The target was a bacterial HTH cro/C1-type domain-containing protein.

Target sequence: MDILKTIRNEINKSGQSRYRIAKDTGIDQGQIHRIMEKNQSLYCETAEKLLEYFGYEITKKGSTHGKRGTKKG

Starting antibody Fv: VH: QVQLQESGAELMKPGASVKLSCKTSGYTYSGGTMEWLKQRPGHGLEWVGEILFSLGNTKYNEKFKGRATFTADTSSNMAYMQLSSLTTEDSAIYYCARIPFDGPLAMAYWGQGTSVTVSS VL: DIVMTQSPSSLSVSAGEKVTLSCKSSQSFVDSDDEKDILAWYQQKPGQAPKLLIYGVSNRHSGVPDRFTGSGSGTDFTLTISSVQAEDLAVYYCQNSPMNTSTFGAGTKLELK

Modelled complex:
Amino acid sequence: MDILKTIRNEINKSGQSRYRIAKDTGIDQGQIHRIMEKNQSLYCETAEKLLEYFGYEITKKGSTHGKRGTKKG
Amino acid sequence: QVQLQESGAELMKPGASVKLSCKTSGYTYSGGTMEWLKQRPGHGLEWVGEILFSLGNTKYNEKFKGRATFTADTSSNMAYMQLSSLTTEDSAIYYCARIPFDGPLAMAYWGQGTSVTVSS
Amino acid sequence: DIVMTQSPSSLSVSAGEKVTLSCKSSQSFVDSDDEKDILAWYQQKPGQAPKLLIYGVSNRHSGVPDRFTGSGSGTDFTLTISSVQAEDLAVYYCQNSPMNTSTFGAGTKLELK
């Protein structure tokens, strides 16, 4: 799983502007720009926030409580 | 299709706290924000603040900061606003409104309003 | 802080007339990706909750009649009703969405007669 690619794809699919994502998440708009235009890597905390914003949760394969690679929302 | 149902009218004494609820119903539930607004009789709309469902982030109008508290329970599609230290100036209709995750950056869905009356 | 100024405060017109409602922002607010102003219009009929009419300056929300048109840029925005109907009796609010707050104008009350 490529976390950065997943985040970039979700931003594109959402049609949300970088302004809106920054407004909602508190992530710096410049950082969102660099993620999209420069393919910049990001801290685990920022990646977790963006994944959660787009409805992802982490589940371990074979868990009876979780779903494999599912998106909430 | 998406509907917001707010809790019933509240009659309160000065100094008390009130907790209002707003339930989202409809086929699709997603992230986005729940917005809270105040409207006194004969007055315009005043933004109280918002909560982002996905992350739980909150933003408050400075006028209400320290007195208003937003929470949400995504499993029940509920959002709450608690307003403490009530005065007669808090007598108003309070609306919940939703900015949808997949949609315009605007309050597309509104509750019917909850009347709060604070009197001595 | 951003101030949203609406004019006129009230307006009385005959059915079928064209009306233009003004909204002015103390500062310009743009979505850098689209380079569009973030401005919405709401209609509130007597005894009812507000209802979204226009978002992103000029986009009509689903179900909003074609007679409602939003326009403007920078700090000056308008809502135009091309032929006022009796059902348009309401207060109209403009709203801007700054990064950490949301700001409404005081409203324009539209009356028929």

All structures were computed, and every statement about binding is a prediction drawn from a modeled interface, not a measurement.

## Round 1: H:D102Y

The CDR-H3 substitution H:D102Y was predicted to bind better than the starting design (H: and L: mark the antibody's heavy and light chains, each numbered sequentially; target residues have no prefix). The aspartate had made no stable target contact, whereas the tyrosine rested against S14. H:Y29 also gained a hydrogen bond to the Y53 backbone. The larger ring probably covered surface that the short carboxylate had left unused. This variant became the template, the running best on which later substitutions were made.

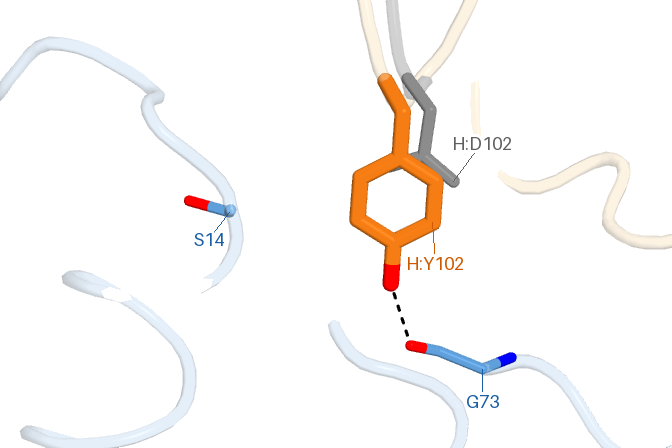
H:D102Y with S14 and G73, showing the old side chain in gray, the new one in orange and target residues in blue. In every panel, a dashed line is a polar contact in that particular model; the text follows the consensus of the predictions, so the two can differ.

## Round 2: L:P98G

In CDR-L3, L:P98G performed on a par with the template in silico and was not kept. Glycine preserved the main-chain hydrogen bond to K23, which evidently did not require the proline ring. New contacts elsewhere (H:L105 with K23, L:D34 with Y19, L:D37 with S17) may have offset the loss of backbone hydrogen bonds from H:F101 to R20 and from L:M99 to K23.

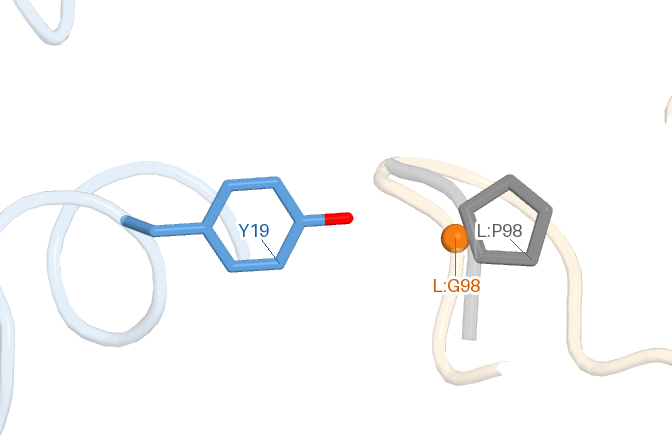
L:P98G shown with target residue Y19.

## Round 3: H:S54T

Predicted binding was essentially unchanged by H:S54T in CDR-H2, so serine stayed. Serine had lain against Y53, while threonine only grazed E52 and Y53, and the H:F101 backbone bond to R20 disappeared. The added methyl group seemed to find no useful surface.

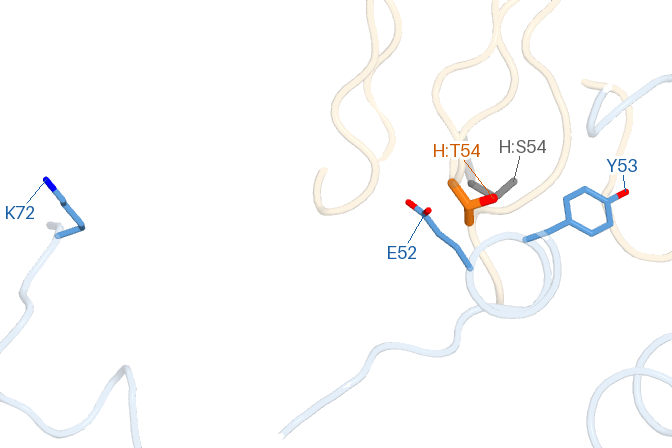
H:S54T with E52, Y53 and K72 of the target.

## Round 4: H:Y29I

The CDR-H1 variant H:Y29I roughly matched the template in silico and was set aside. The tyrosine had hydrogen-bonded to the Y53 backbone and touched G55 and G73. Isoleucine held no lasting contact, and H:F101 again lost its bond to R20. These interactions apparently contributed little in this template.

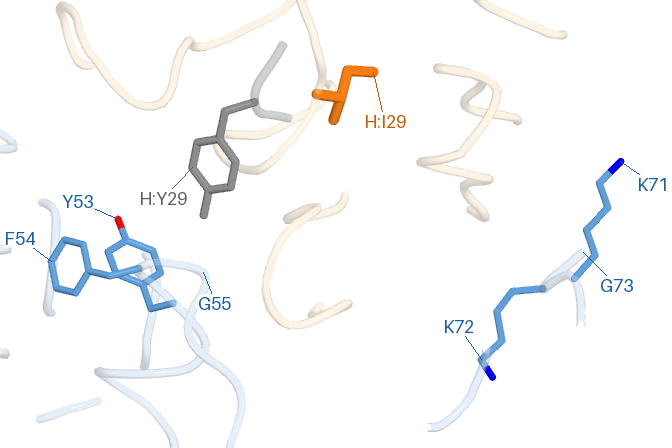
H:Y29I with target residues Y53, F54, G55, K71, K72 and G73.

## Round 5: L:E35Y

With L:E35Y in CDR-L1, the antibody was predicted to bind about as well as before, and the template stood. Glutamate and tyrosine both leaned on Y19, and neighboring L:D34 picked up a contact with R18. An aromatic partner for Y19 offered no evident advantage here.

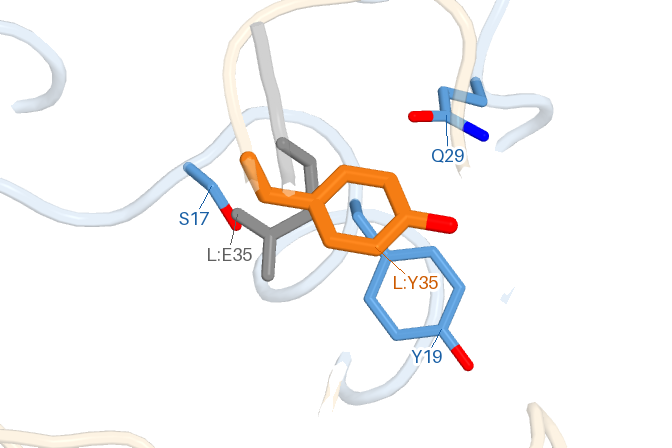
L:E35Y alongside S17, Y19 and Q29.

## Round 6: L:S97V

The CDR-L3 substitution L:S97V underperformed the template by a wide margin in silico and was rejected. Valine kept the backbone hydrogen bond to Y19 and added a contact with K23. H:E50 formed a salt bridge with K23 and no longer sat near the like-charged D24, while L:D31 bonded to Q29. Against these apparent gains, L:P98 lost its backbone hydrogen bond to K23 and H:L55 lost contact with Y53. The branched, nonpolar side chain may have displaced K23 from a more favorable position against the CDR-L3 backbone.

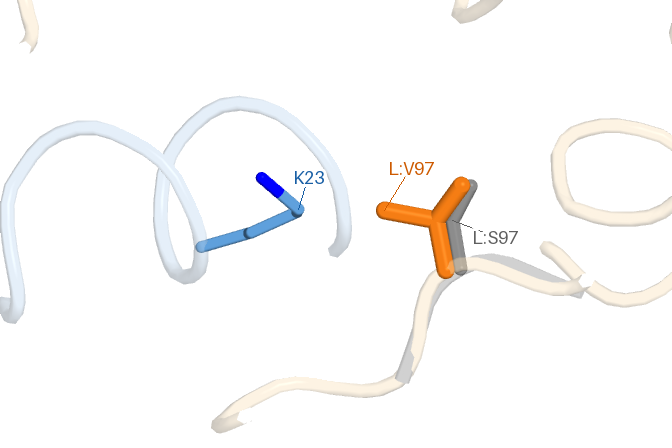
L:S97V and target residue K23.

## Round 7: H:P100E

H:P100E, in CDR-H3, was predicted to bind far worse and was discarded. The proline backbone had hydrogen-bonded to R20, but the variant could not be placed reliably on the target, leaving its contacts unknown. Although glutamate can pair with arginine, the rigidity of proline may have been needed to present the loop's backbone to R20.

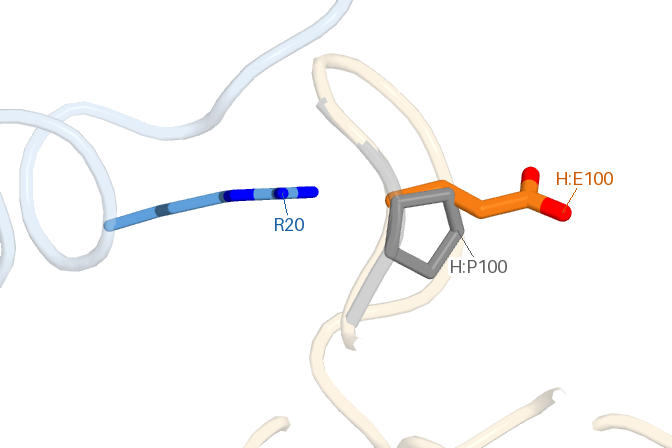
H:P100E with R20, the variant superimposed on the template's pose.

## Round 8: H:L52D

A large drop in predicted binding followed H:L52D in CDR-H2, and leucine was retained. It had sat against D24 and Y53, whereas the aspartate variant gave no trustworthy binding geometry. The substitution plausibly both removed nonpolar cover from Y53 and brought a repelling negative charge up to D24.

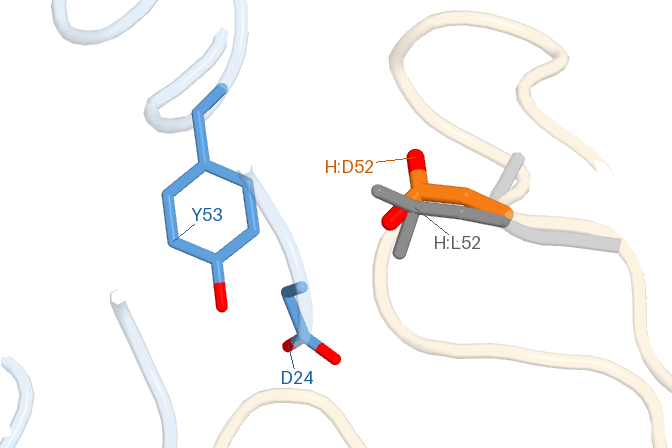
H:L52D overlaid on the template's pose, with D24 and Y53.

## Round 9: H:G103D

The CDR-H3 variant H:G103D strongly underperformed in silico and was dropped. Glycine had hydrogen-bonded to R20 through its backbone. Aspartate made no persistent target contact despite its complementary charge, and H:L105 lost contact with Y19. Glycine allows tight approaches and backbone angles that other residues resist, and the loop probably relied on one or both.

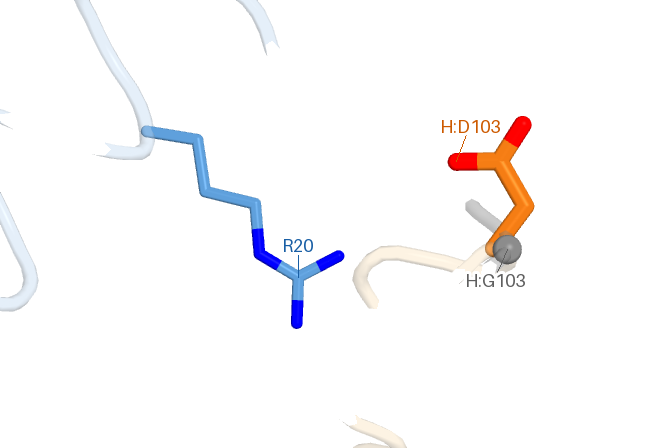
H:G103D shown with R20 of the target.

## Round 10: L:I38W

L:I38W in CDR-L1 was predicted to bind worse, so the template kept isoleucine. Both side chains contacted Y19, but with tryptophan the L:M99 backbone bond to K23 was lost, and H:E50 was no longer close to D24. The bulky indole may have shifted the fit around Y19. The lost bond alone was a weak explanation, since it had also vanished in round 2 without a net penalty.

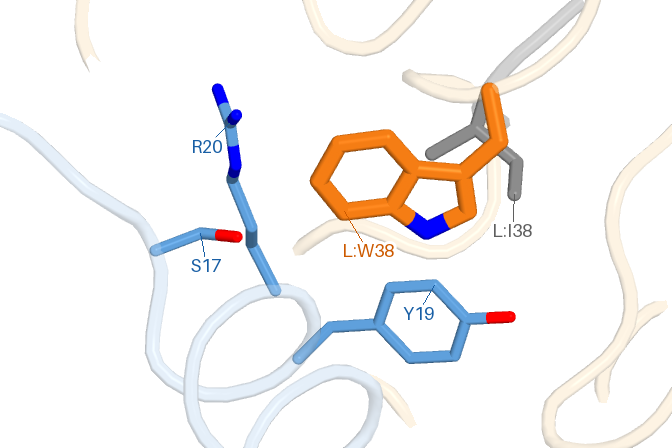
L:I38W with target residues S17, Y19 and R20.

## Round 11: L:D33L

Another CDR-L1 substitution, L:D33L, was neutral in silico and was not adopted. Aspartate had lain against R18 in a salt bridge, while leucine only brushed R18 and Q29. L:D31 gained a hydrogen bond to Q29, and H:F101 lost its bond to R20. The salt bridge appeared dispensable, as ion pairs often are when water competes for them.

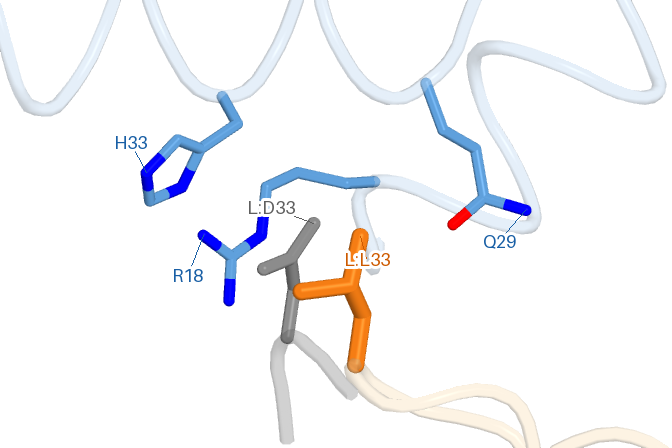
L:D33L alongside R18, Q29 and H33 of the target.

## Round 12: H:L52F

In CDR-H2, H:L52F underperformed the template in silico and was rejected. Phenylalanine contacted D24 and Y53 as leucine had, but H:S54 lost contact with Y53, and H:E50 no longer lay near D24. The larger ring may have pushed the surfaces apart. Together with round 8, this suggested that the site needed a nonpolar side chain of moderate size.

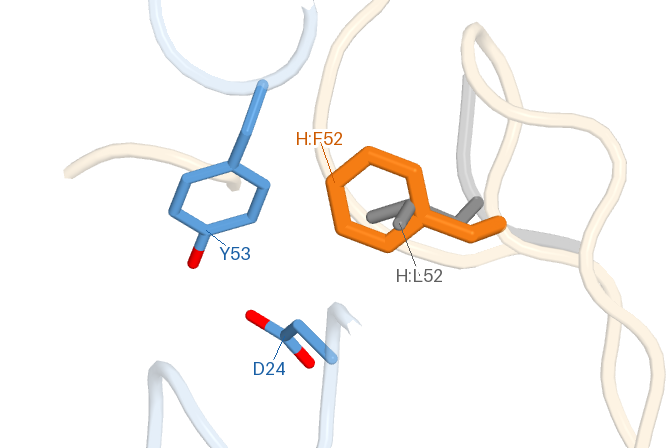
H:L52F with D24 and Y53.

## Round 13: L:E35D

Shortening a CDR-L1 side chain through L:E35D made no appreciable difference to predicted binding, and glutamate remained. Aspartate gave up the contact with Y19 and formed no stable replacement. As in round 5, this position seemed to matter little.

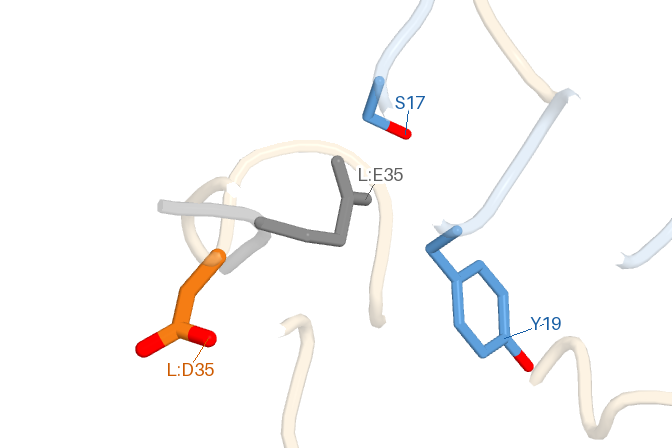
L:E35D shown with S17 and Y19.

## Round 14: H:K59Q

The CDR-H2 variant H:K59Q was predicted to bind much worse and was not carried forward. Lysine had hydrogen-bonded to the K23 backbone despite lying near that residue's positive charge. Glutamine removed the repulsion but held no contact, perhaps because it was too short. Both L:P98 and L:M99 lost their backbone bonds to K23, while H:E50 traded proximity to D24 for a salt bridge with K23. As in round 6, that bridge apparently could not compensate for the disrupted hydrogen bonds.

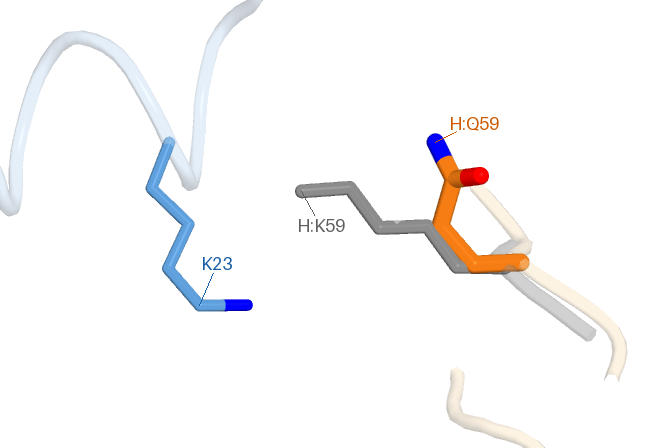
H:K59Q with target residue K23.

## Round 15: L:D33E

L:D33E came out about level with the template in silico, and CDR-L1 was left as it was. Although it conserved the charge, glutamate kept neither the R18 salt bridge nor any other stable contact, and the H:F101 bond to R20 was lost. This again suggested that pairing with R18 was optional.

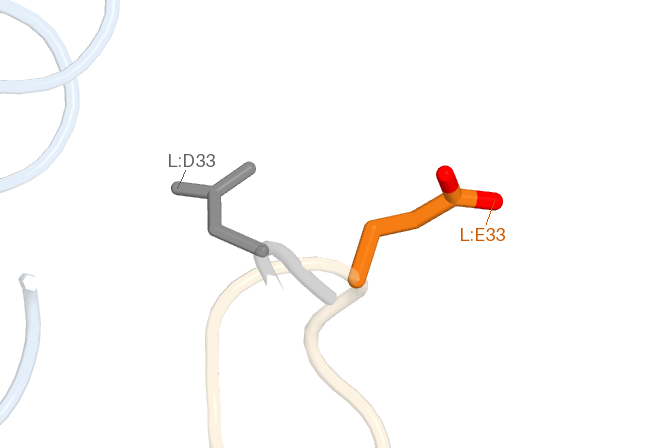
L:D33E with the template superimposed on the new pose and no target residue near enough to draw.

## Round 16: L:D33T

At the same position, L:D33T was predicted to bind neither better nor worse, and aspartate stayed. Threonine did not engage R18 or any other target residue steadily, while L:D34 gained a contact with S17. Nonpolar, acidic and small polar replacements had thus all been tolerated.

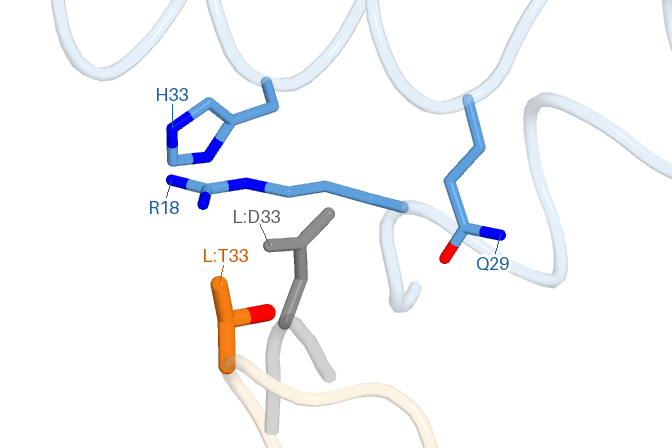
L:D33T with target residues R18, Q29 and H33.

## Round 17: H:Y102R

H:Y102R in CDR-H3 underperformed in silico, so the tyrosine from round 1 was retained. Arginine still touched S14 and added hydrogen bonds to the K13 and S14 backbones, and H:E50 was no longer near D24. These contacts did not explain the decline. Possibly a flexible, charged side chain cost more to immobilize and strip of water than a neutral ring, which would also fit tyrosine's advantage over aspartate.

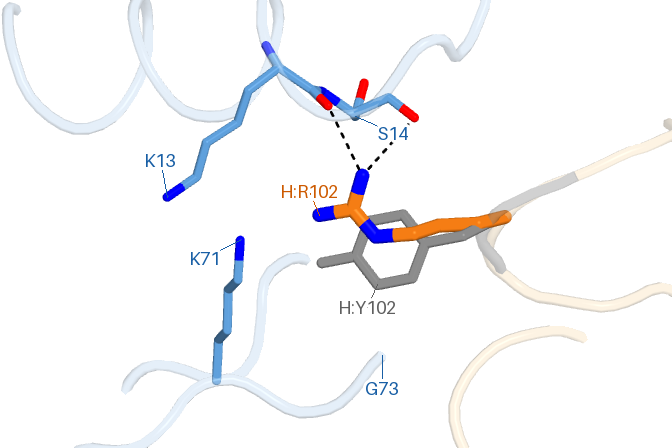
H:Y102R alongside K13, S14, K71 and G73.

## Round 18: H:I99P

The CDR-H3 substitution H:I99P outperformed the template in silico and was adopted. Isoleucine had scarcely reached R20, whereas proline settled against it. H:G103 gained a hydrogen bond between its backbone and that of S14, and H:Y29 gained a bond to the E52 backbone and close contact with Y53. Contacts of H:L55 with Y53 and of H:L105 with Y19 were lost. A second proline beside H:P100 may have stiffened the loop in a shape suited to R20 and S14.

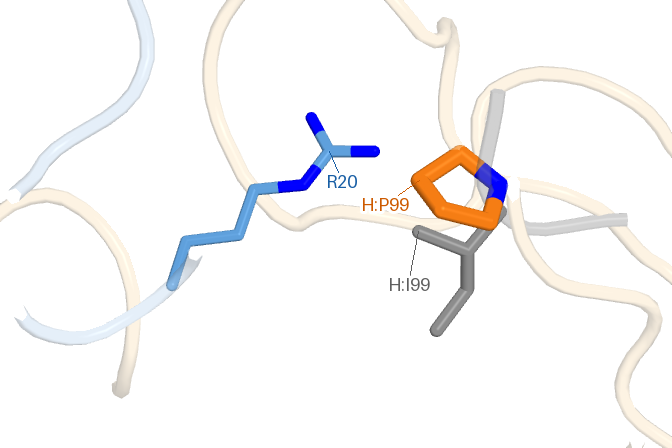
H:I99P shown with target residue R20.

## Final design

The best design combined H:D102Y and H:I99P. It was predicted to bind far better than the starting antibody, and its interface was modeled with confidence.

Final sequence: VH: QVQLQESGAELMKPGASVKLSCKTSGYTYSGGTMEWLKQRPGHGLEWVGEILFSLGNTKYNEKFKGRATFTADTSSNMAYMQLSSLTTEDSAIYYCARPPFYGPLAMAYWGQGTSVTVSS VL: DIVMTQSPSSLSVSAGEKVTLSCKSSQSFVDSDDEKDILAWYQQKPGQAPKLLIYGVSNRHSGVPDRFTGSGSGTDFTLTISSVQAEDLAVYYCQNSPMNTSTFGAGTKLELK

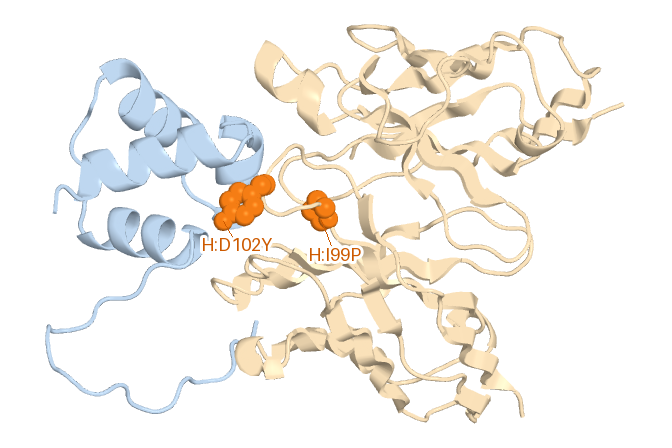
The final complex, with the target in pale blue, the antibody in pale orange and the side chains from H:I99P and H:D102Y as orange spheres.

## What the predictions favored

Around R20, the predictions favored a CDR-H3 that bonded through its backbone, at H:P100, H:F101 and H:G103. Prolines at H:99 and H:100 and glycine at H:103 probably maintained the necessary shape. Aromatic side chains extended the interface, with H:Y102 against S14 and the unvaried H:F101 against Y53 and F54.

Around Y19 and K23, they favored hydrogen bonds from the CDR-L3 backbone, a small serine at L:97 and a long lysine at H:59 reaching the K23 backbone. Medium-sized aliphatic residues were preferred at H:52, against D24 and Y53, and at L:38. Positions L:33, L:35, L:98, H:29 and H:54 tolerated the substitutions tried, without benefit.

The predictions disfavored acidic residues at H:52, H:100 and H:103, larger aromatics at H:52 and L:38, arginine at H:102, valine at L:97 and glutamine at H:59. Overall, preserving loop shape and the backbone hydrogen bonds around R20 and K23 appeared to serve modeled binding better than matching the charges of those residues.